# A minibinder on the PAC2 family protein: helix, sheet edge and the target surface between them

The surface covered here is a largely greasy patch with charged borders. It belongs to a PAC2 family protein from Propionibacteriaceae, and the sequence shown may be one domain of it. Helices, strand edges and loops all contribute to the patch, so a binder has to satisfy apolar side chains, exposed backbone and a few charges at once. No outcome or structure described here has been measured; each one is computed by a model.

Target sequence: MLDPAELFNPEPHLESDEYPQPDGERPTLLITLGGYGDAGEAQELIGRQLSERLANHKLGTFDIDQLYDYAGQRPQIIFDRDHFTDYQKPEIALHKVTDDAGAGFFWLSGPEPALQWERMIASIEHVMDGFDIGRVLILQAVPAPTPHTRPIHVSGFASDPVLLGDRDGLPGTFQMSSPFIGLLTLRLGEHGKDVIGLAAHVPYYVAESGYPDAAIALLQQASSVSGLALPSDGSLAQSSETVNQTIEQQVAASAEAQQVVARLEQQYEQYMSHRQITPRANVPTAEEIGAEVEEFLKGLDDGDQPTD

Starting design, a 68-residue minibinder: GLSYVPRVDEENGLVEVDIDFEDDEGRTVDVILKIPFEYLGDLDDPDLVASNIAFIVPIVVLYILAFQ

This is the structural model for those sequences.
Amino acid sequence: MLDPAELFNPEPHLESDEYPQPDGERPTLLITLGGYGDAGEAQELIGRQLSERLANHKLGTFDIDQLYDYAGQRPQIIFDRDHFTDYQKPEIALHKVTDDAGAGFFWLSGPEPALQWERMIASIEHVMDGFDIGRVLILQAVPAPTPHTRPIHVSGFASDPVLLGDRDGLPGTFQMSSPFIGLLTLRLGEHGKDVIGLAAHVPYYVAESGYPDAAIALLQQASSVSGLALPSDGSLAQSSETVNQTIEQQVAASAEAQQVVARLEQQYEQYMSHRQITPRANVPTAEEIGAEVEEFLKGLDDGDQPTD
Amino acid sequence: GLSYVPRVDEENGLVEVDIDFEDDEGRTVDVILKIPFEYLGDLDDPDLVASNIAFIVPIVVLYILAFQ
Repeated sequence: MLDPAELFNPEPHLESDEYPQPDGERPTLLITLGGYGDAGEAQELIGRQLSERLANHKLGTFDIDQLYDYAGQRPQIIFDRDHFTDYQKPEIALHKVTDDAGAGFFWLSGPEPALQWERMIASIEHVMDGFDIGRVLILQAVPAPTPHTRPIHVSGFASDPVLLGDRDGLPGTFQMSSPFIGLLTLRLGEHGKDVIGLAAHVPYYVAESGYPDAAIALLQQASSVSGLALPSDGSLAQSSETVNQTIEQQVAASAEAQQVVARLEQQYEQYMSHRQITPRANVPTAEEIGAEVEEFLKGLDDGDQPTD
Repeated sequence: GLSYVPRVDEENGLVEVDIDFEDDEGRTVDVILKIPFEYLGDLDDPDLVASNIAFIVPIVVLYILAFQ
């Protein structure tokens, strides 16, 4: 493995920007490292809120050329008649931020690393040790079969499940292609760091556009978990009102959309009310279960047919 | 499209669901989802259990797709 410390390029005055006092609470590292799709543009909206509303400055950047898959996700550039201009350079950057109450925290933002995951994690850990960071809070949003008319559900994951307290995870065990934050959580947990991840569930039918309520829910829950004062008001709250009005107008104009929302509302309320039960002898058959799930997924995918 | 086949595992107190779906690039993804009975509501009510599985499966599928 190449030296992990060489991935991080500090700004010229990093050492003067302050290390926490030894007798203080260890600071939080907030992470918004993109994922597939950034549901509801939640990380983008969070990043805008933090950078525009809170005093902040960059501490350094990670060497993007070693971490980024340019062929897989090409950065944008403007072609102006006969020349190129305005290349949008991807950047993975560490910031020092001051919350609304004057407390300092660290913020790591940028695209998900595509390469050198073990080295990048070791580099993040070296940076964390240098700033005496003992707690990581990962913010993300995912599409979900939930309605826009109910509170945003936020599920959690952690390096140690006790860190979640009463916060829900996902309701099952499954194998998946690992995201970077999955390996990050495992490796940091192996080295005694506390990692908590929060996933806002964004209604799938609004997941590919800006959905401010996801960012608001994540900022509020991040504040509750960390004790930080992260703002979710202002232009973000105004955008929430505008987006919700637009969704309501679209739903009001479509009987089909109204039926989808009503079904999602019923399933959301049913699931939230009846998750826990003592096992009993009369478990449903595979055939009974399969019929109901195919009917639900028909509503998501429109025209899908059972394969059995 | 999406297909799945649930199986009851009474010994371990869970339902296994074999899920087969396509990602955004048309590649097939095969997943085994293990759902503890505690997430399934009243086990004496098969319509409720099926409804809960029908809600859980898309949550997991969409979560996996978010990180493809």

On the target, the apolar part of the site includes Val142, Pro143, Ala144, Pro145, Phe174, Met176, Ile289, Val293, Phe296 and Leu297. Arg280, Glu292, Glu294 and Asp301 bring charge, while Gln267, Gln270 and Tyr271 form a more polar side. The binder meets this surface with one long helix, roughly residues 46 to 67, and with a small sheet. Its first strand lies near target residues 286 to 297, and its third strand runs by target Thr173 and Phe174. The starting design is the first current lead.

## The helix face near Pro145 and Tyr271

The first step makes the mutation Phe55Met, in the middle of the binder's helix. It is predicted to be neutral, so Phe55 stays. Phe55 packs against the target's Pro145, Gln267, Tyr268 and Tyr271. Met55 keeps Gln267 and Tyr271, loses the other two and picks up Gln270. A likely reason for the small effect is that one large apolar side chain replaces another.

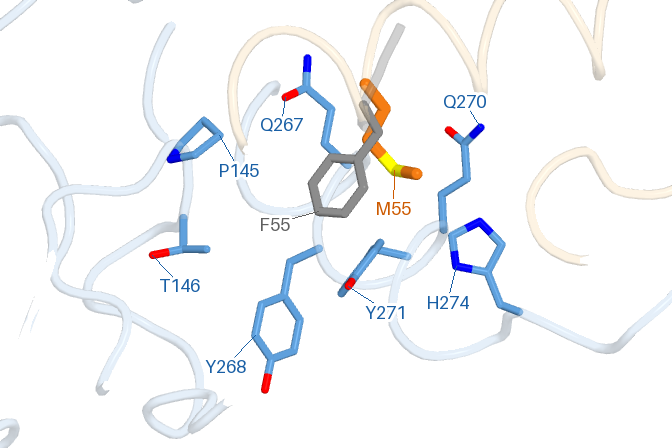
Phe55Met beside target residues Pro145, Thr146, Gln267, Tyr268, Gln270, Tyr271 and His274, with the old side chain in gray, the new one in orange and the target in blue. These views use one predicted model apiece and draw its polar contacts as dashes; the text counts only contacts that most of the models share.

Next along the helix comes Ile56Glu. The variant scores below the current lead, and Ile56 is kept. Ile56 rests on the target's Pro171 and Tyr271; Glu56 touches only Pro171. Backbone pairings from the binder's Glu38 and Gly41 to the target's Gln276 and His274 also disappear. Placing a negative charge against an apolar and aromatic surface probably costs more than it returns.

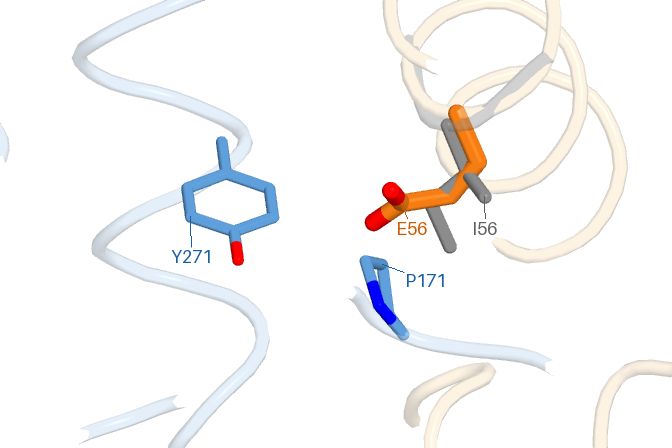
Ile56Glu at the target's Pro171 and Tyr271.

## The sheet edge and the first strand

Three mutations arrive together in this step: Leu33Gly on the third strand, and Ala50Val and Leu62Ser on the helix. The trio scores far below the current lead and is dropped. In the lead, Leu33 packs on the target's Gly172 and Phe174, Ala50 on Glu292, and Leu62 on Pro143 and Ala144. The model finds no reliable placement for the variant, so there are no new contacts to interpret. Losing two leucine side chains may well matter, but the step cannot divide the blame among the three.

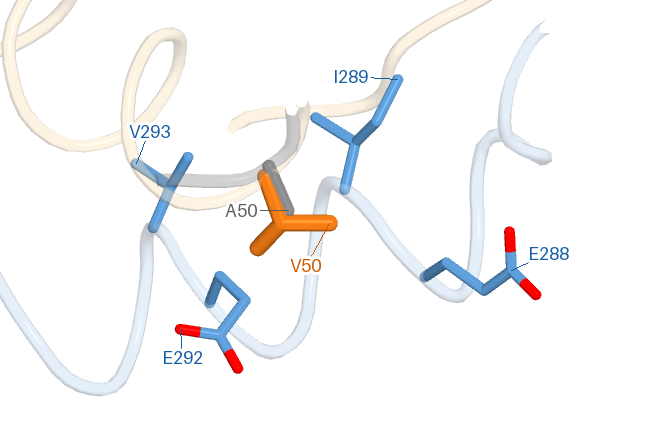
Ala50Val, with the variant laid onto the earlier design's pose, near target residues Glu288, Ile289, Glu292 and Val293.

Leu2Phe, on the first strand, follows. The model puts it level with the current lead, and Leu2 remains. Either side chain packs on the target's Leu297, which fits the swap of one apolar group for another. Small gains elsewhere, such as a hydrogen bond from the binder's Asp44 to the target's Asn282, come with the loss of the Glu38 and Gly41 backbone pairings.

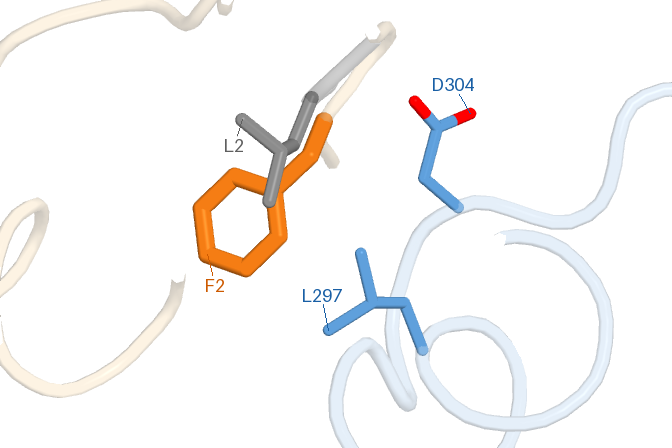
Leu2Phe near the target's Leu297 and Asp304.

On the third strand, the step is Val31Thr. This mutation is predicted to be beneficial, and Thr31 is carried forward in a new current lead. Val31 hardly meets the target, coming near only Phe174 and Gln175. The side chain of Thr31 makes a hydrogen bond to the backbone of the target's Gln175. A polar group of similar size can use exposed backbone that valine cannot, which is the probable source of the gain. It comes despite the loss of two other hydrogen bonds, made by the binder's Gly41 and Gln68.

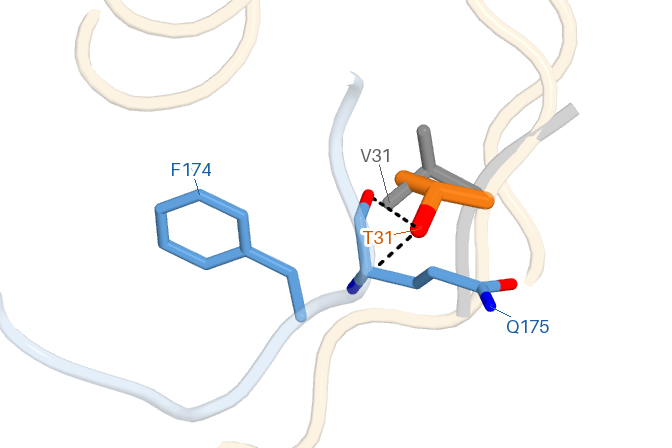
Val31Thr beside the target's Phe174 and Gln175, with the old binder laid onto the new pose.

## The far half of the helix

Leu65Ala trims a side chain near the end of the helix. By the model, the variant is less likely to bind than the current lead, so Leu65 stays. The contacts do not explain this: Leu65 has no steady target contact in the lead, while Ala65 touches the target's Leu297. One loss is visible nearby, where the binder's Phe67 no longer packs on the target's Val142.

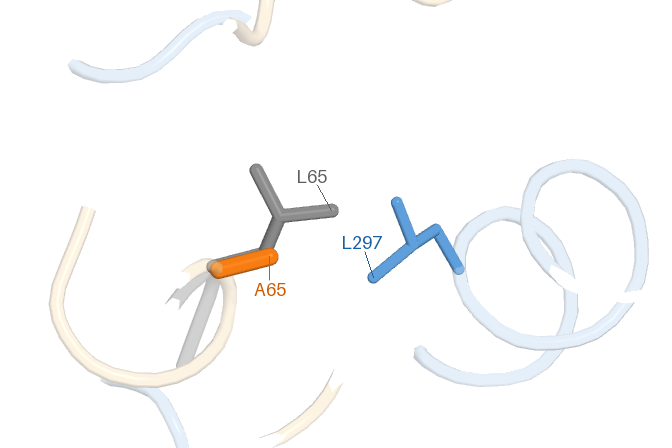
Leu65Ala near the target's Leu297.

Two neighbors on the helix change together in the next step, Pro58Met and Ile59Thr. The pair scores above the current lead, and both mutations are carried forward. Pro58 packs on the target's Phe296, whereas Met58 reaches Pro145. Position 59 stays on Pro145 as either isoleucine or threonine. The whole pose shifts too, and the binder's Val8 gains the target's Ala286 and Ile289. Methionine's long apolar side chain plausibly suits this surface, but the two mutations are never separated.

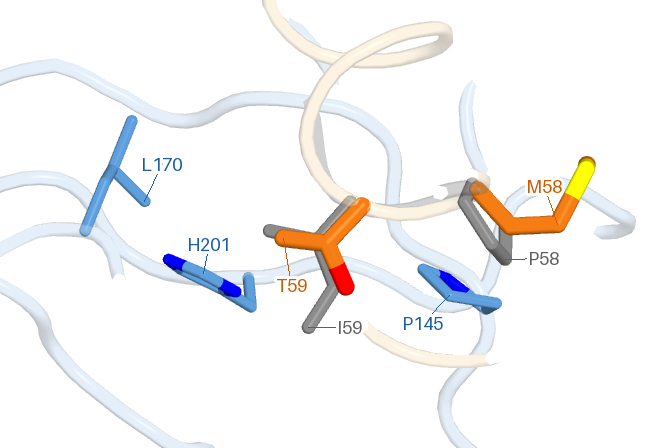
Pro58Met and Ile59Thr near target residues Pro145, Leu170 and His201, with the old binder laid onto the new pose.

## The third strand and the loop after it

This step combines Ile32Ala, Ile35Tyr and Tyr39Lys. The combination is predicted to be deleterious, and none of it is kept. Ile32 and Ala32 both sit at the margin of the interface. Tyr35 gains a good deal, packing on the target's Pro171 and Tyr271 and hydrogen bonding to Tyr271. Lys39, however, loses the contacts that Tyr39 makes with the target's Pro171 and Arg275. Swapping an aromatic ring for a positive charge near Arg275 is a plausible cost, though the three mutations cannot be ranked.

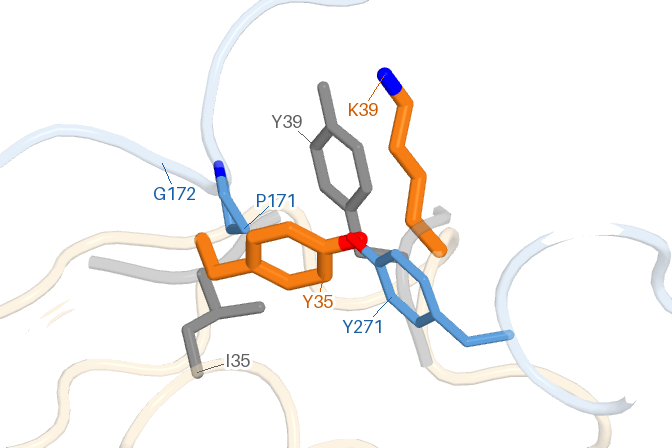
Ile35Tyr and Tyr39Lys near the target's Pro171, Gly172 and Tyr271, with the old binder laid onto the new pose.

Leu33Phe on the strand is joined by Leu48Tyr near the start of the helix. The model scores this double mutant below the current lead, and both leucines stay. Phe33 touches more of the target than Leu33 does, adding Pro171 and Thr173 to Gly172 and Phe174. Tyr48 trades the target's His274 for Gln270, with a backbone hydrogen bond to the latter. More contact does not bring a better result here. The added bulk may be hard to accommodate, as the pose shifts and Val8 loses Ala286 and Ile289.

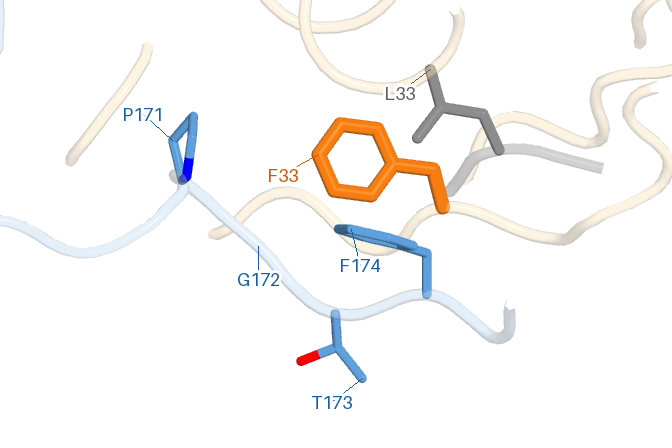
Leu33Phe beside target residues Pro171, Gly172, Thr173 and Phe174.

## Positions shared by strand and helix

Lys34Gln on the third strand, Pro46Asn at the start of the helix and Phe55Leu in its middle are tested together. The variant is more likely to bind, by the model, and all three mutations enter the current lead. Gln34 keeps the backbone pairing with the target's Thr173. Asn46 gives up Pro46's contact with the target's Glu292. Leu55 still packs on the target's Pro145, Gln267 and Tyr271, losing only Thr146. The smaller leucine seems sufficient at position 55, but the gain belongs to the set. The pose also moves, bringing Leu2 onto the target's Ile289 and Gly290.

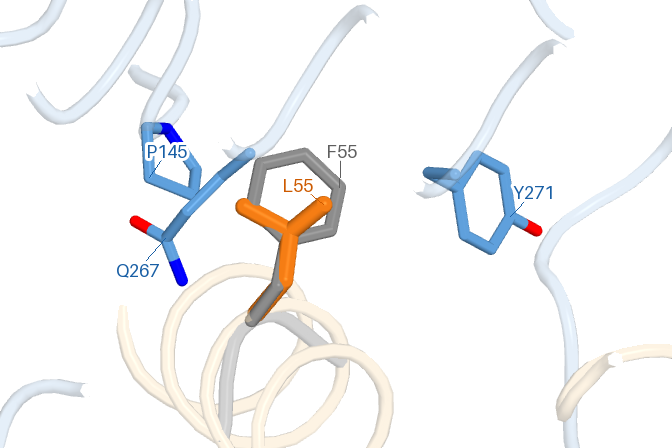
Phe55Leu near the target's Pro145, Gln267 and Tyr271, with the old binder laid onto the new pose.

The next combination is Phe21Arg on the second strand, Pro36Leu at the end of the third and Thr59Trp on the helix. It falls far below the current lead and is discarded. Phe21 packs on the target's Val293, Glu294 and Leu297, Pro36 sits at the margin, and Thr59 packs on Pro145. No trustworthy complex is predicted for the variant, so its contacts cannot be compared. A charge replacing Phe21 and a much larger side chain at 59 are both plausible problems, and neither is isolated.

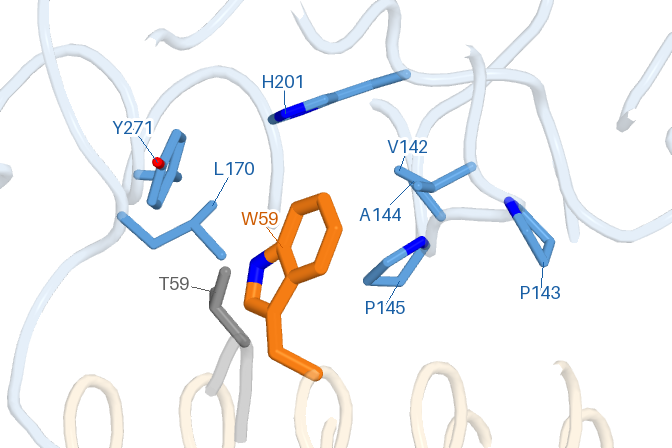
Thr59Trp among target residues Val142, Pro143, Ala144, Pro145, Leu170, His201 and Tyr271.

## The helix over Pro143 and Ala144

Leu62Val and Ala66Ile change two positions one turn apart. Together they are predicted to be strongly deleterious, and the lead keeps Leu62 and Ala66. Leu62 packs on the target's Pro143, Ala144, Tyr204, Val293 and Phe296; Val62 holds only Phe296 and adds Pro145. Ile66 touches more apolar residues than Ala66 but loses the backbone pairing with the target's Tyr36. The shorter valine probably fills this region less well, though Ile66 may share the cost.

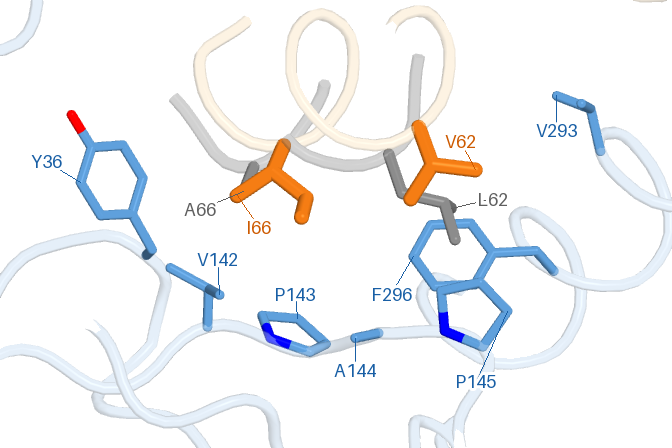
Leu62Val and Ala66Ile near target residues Tyr36, Val142, Pro143, Ala144, Pro145, Val293 and Phe296.

Leu62Tyr comes with Ile64Phe in the following step. This pair, too, scores far below the current lead, and neither mutation is kept. Tyr62 retains the target's Pro143, Ala144 and Tyr204 and meets Pro145, but it loses Val293 and Phe296. Phe64 keeps Met176 and loses Phe174. A larger side chain with a polar hydroxyl appears to suit the apolar surface under position 62 poorly, although Phe64 could contribute as well.

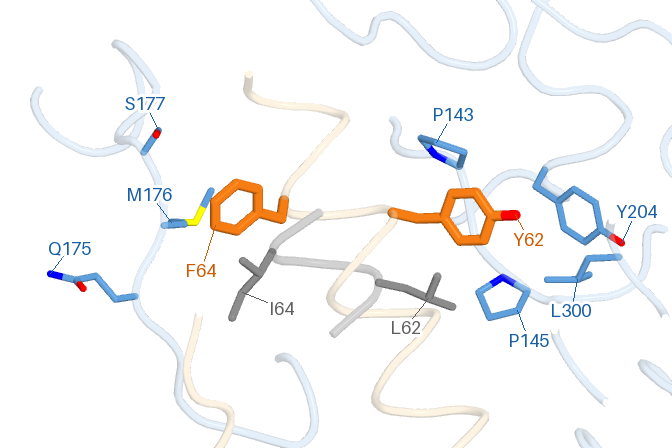
Leu62Tyr and Ile64Phe near target residues Pro143, Pro145, Gln175, Met176, Ser177, Tyr204 and Leu300.

## The start of the helix, near Arg280

Asp47Glu is paired with Leu55Phe, which restores the original residue at position 55. The double mutant scores below the current lead, so Asp47 and Leu55 remain. Asp47 packs on the target's Arg280 and forms a salt bridge with it. Glu47 has the same charge but loses that partner, and only skirts the target's Glu292. Phe55 regains Thr146 while keeping Leu55's contacts. The lost salt bridge is the likelier cost, but the pairing leaves room for doubt.

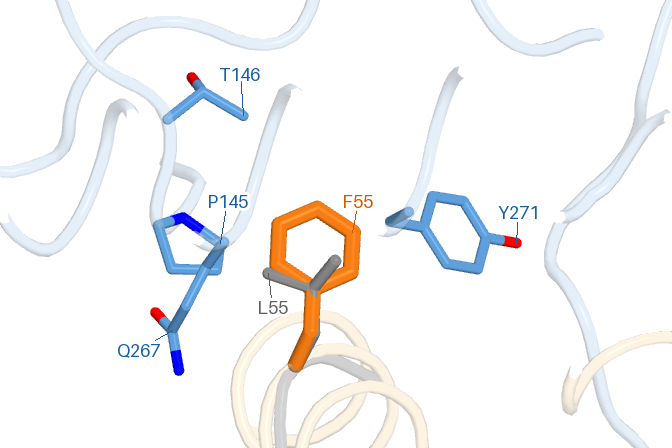
Leu55Phe near target residues Pro145, Thr146, Gln267 and Tyr271, with the old binder laid onto the new pose.

Asp47Gln and Leu48Phe alter adjacent positions. The model predicts a strongly deleterious effect, and the lead is unchanged. Gln47 has no charge to offer the target's Arg280 and no steady contact with the target. Leu48 packs on the target's Gln270, His274, Arg275 and Gln276, of which Phe48 keeps only Gln270. Loss of the charge pair is a reasonable part of the explanation, with the share due to Phe48 unknown.

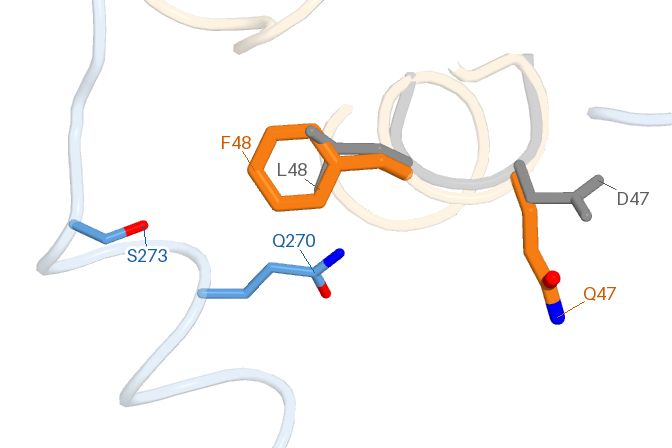
Leu48Phe and Asp47Gln near the target's Gln270 and Ser273, with the old binder laid onto the new pose.

## The design that leads overall

The best design is the one carrying Val31Thr, Lys34Gln, Pro46Asn, Phe55Leu, Pro58Met and Ile59Thr. It scores far above the starting design, and the model is confident in its predicted interface.

Final design: GLSYVPRVDEENGLVEVDIDFEDDEGRTVDTILQIPFEYLGDLDDNDLVASNIALIVMTVVLYILAFQ

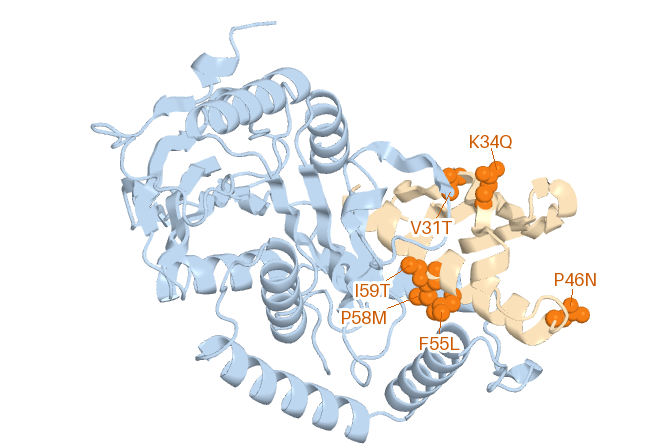
The whole final complex, with the target in pale blue, the binder in pale orange and the side chains that differ from the start as orange spheres.

## What this target wants from a binder

The predictions favor a helix with an apolar face. Leucine at 62 is the most consistent preference: serine, valine and tyrosine all appear in variants that fall far behind, though always with other mutations. Position 56 wants an apolar side chain, and there the evidence against glutamate comes from a single mutation. Position 55 accepts phenylalanine or methionine about equally, and leucine works within a better-scoring set. Met58 and Thr59 are favored as a pair over the target's Pro145. Leu65 is worth keeping even though its target contacts do not show why.

At the sheet edge, Thr31 is the clearest gain, because its side chain can hydrogen bond to the backbone of the target's Gln175. Leucine at 33 is favored over glycine or phenylalanine, with the doubt that both were tested in company. Leucine and phenylalanine are predicted to be equivalent at position 2.

Near the target's Arg280, aspartate at 47 is the best choice seen, and Leu48 beside it is best left alone. What to avoid is a charge on the greasy surface, loss of the salt bridge to Arg280, and bulk added merely to touch more of the target: several variants gain contacts and still score worse.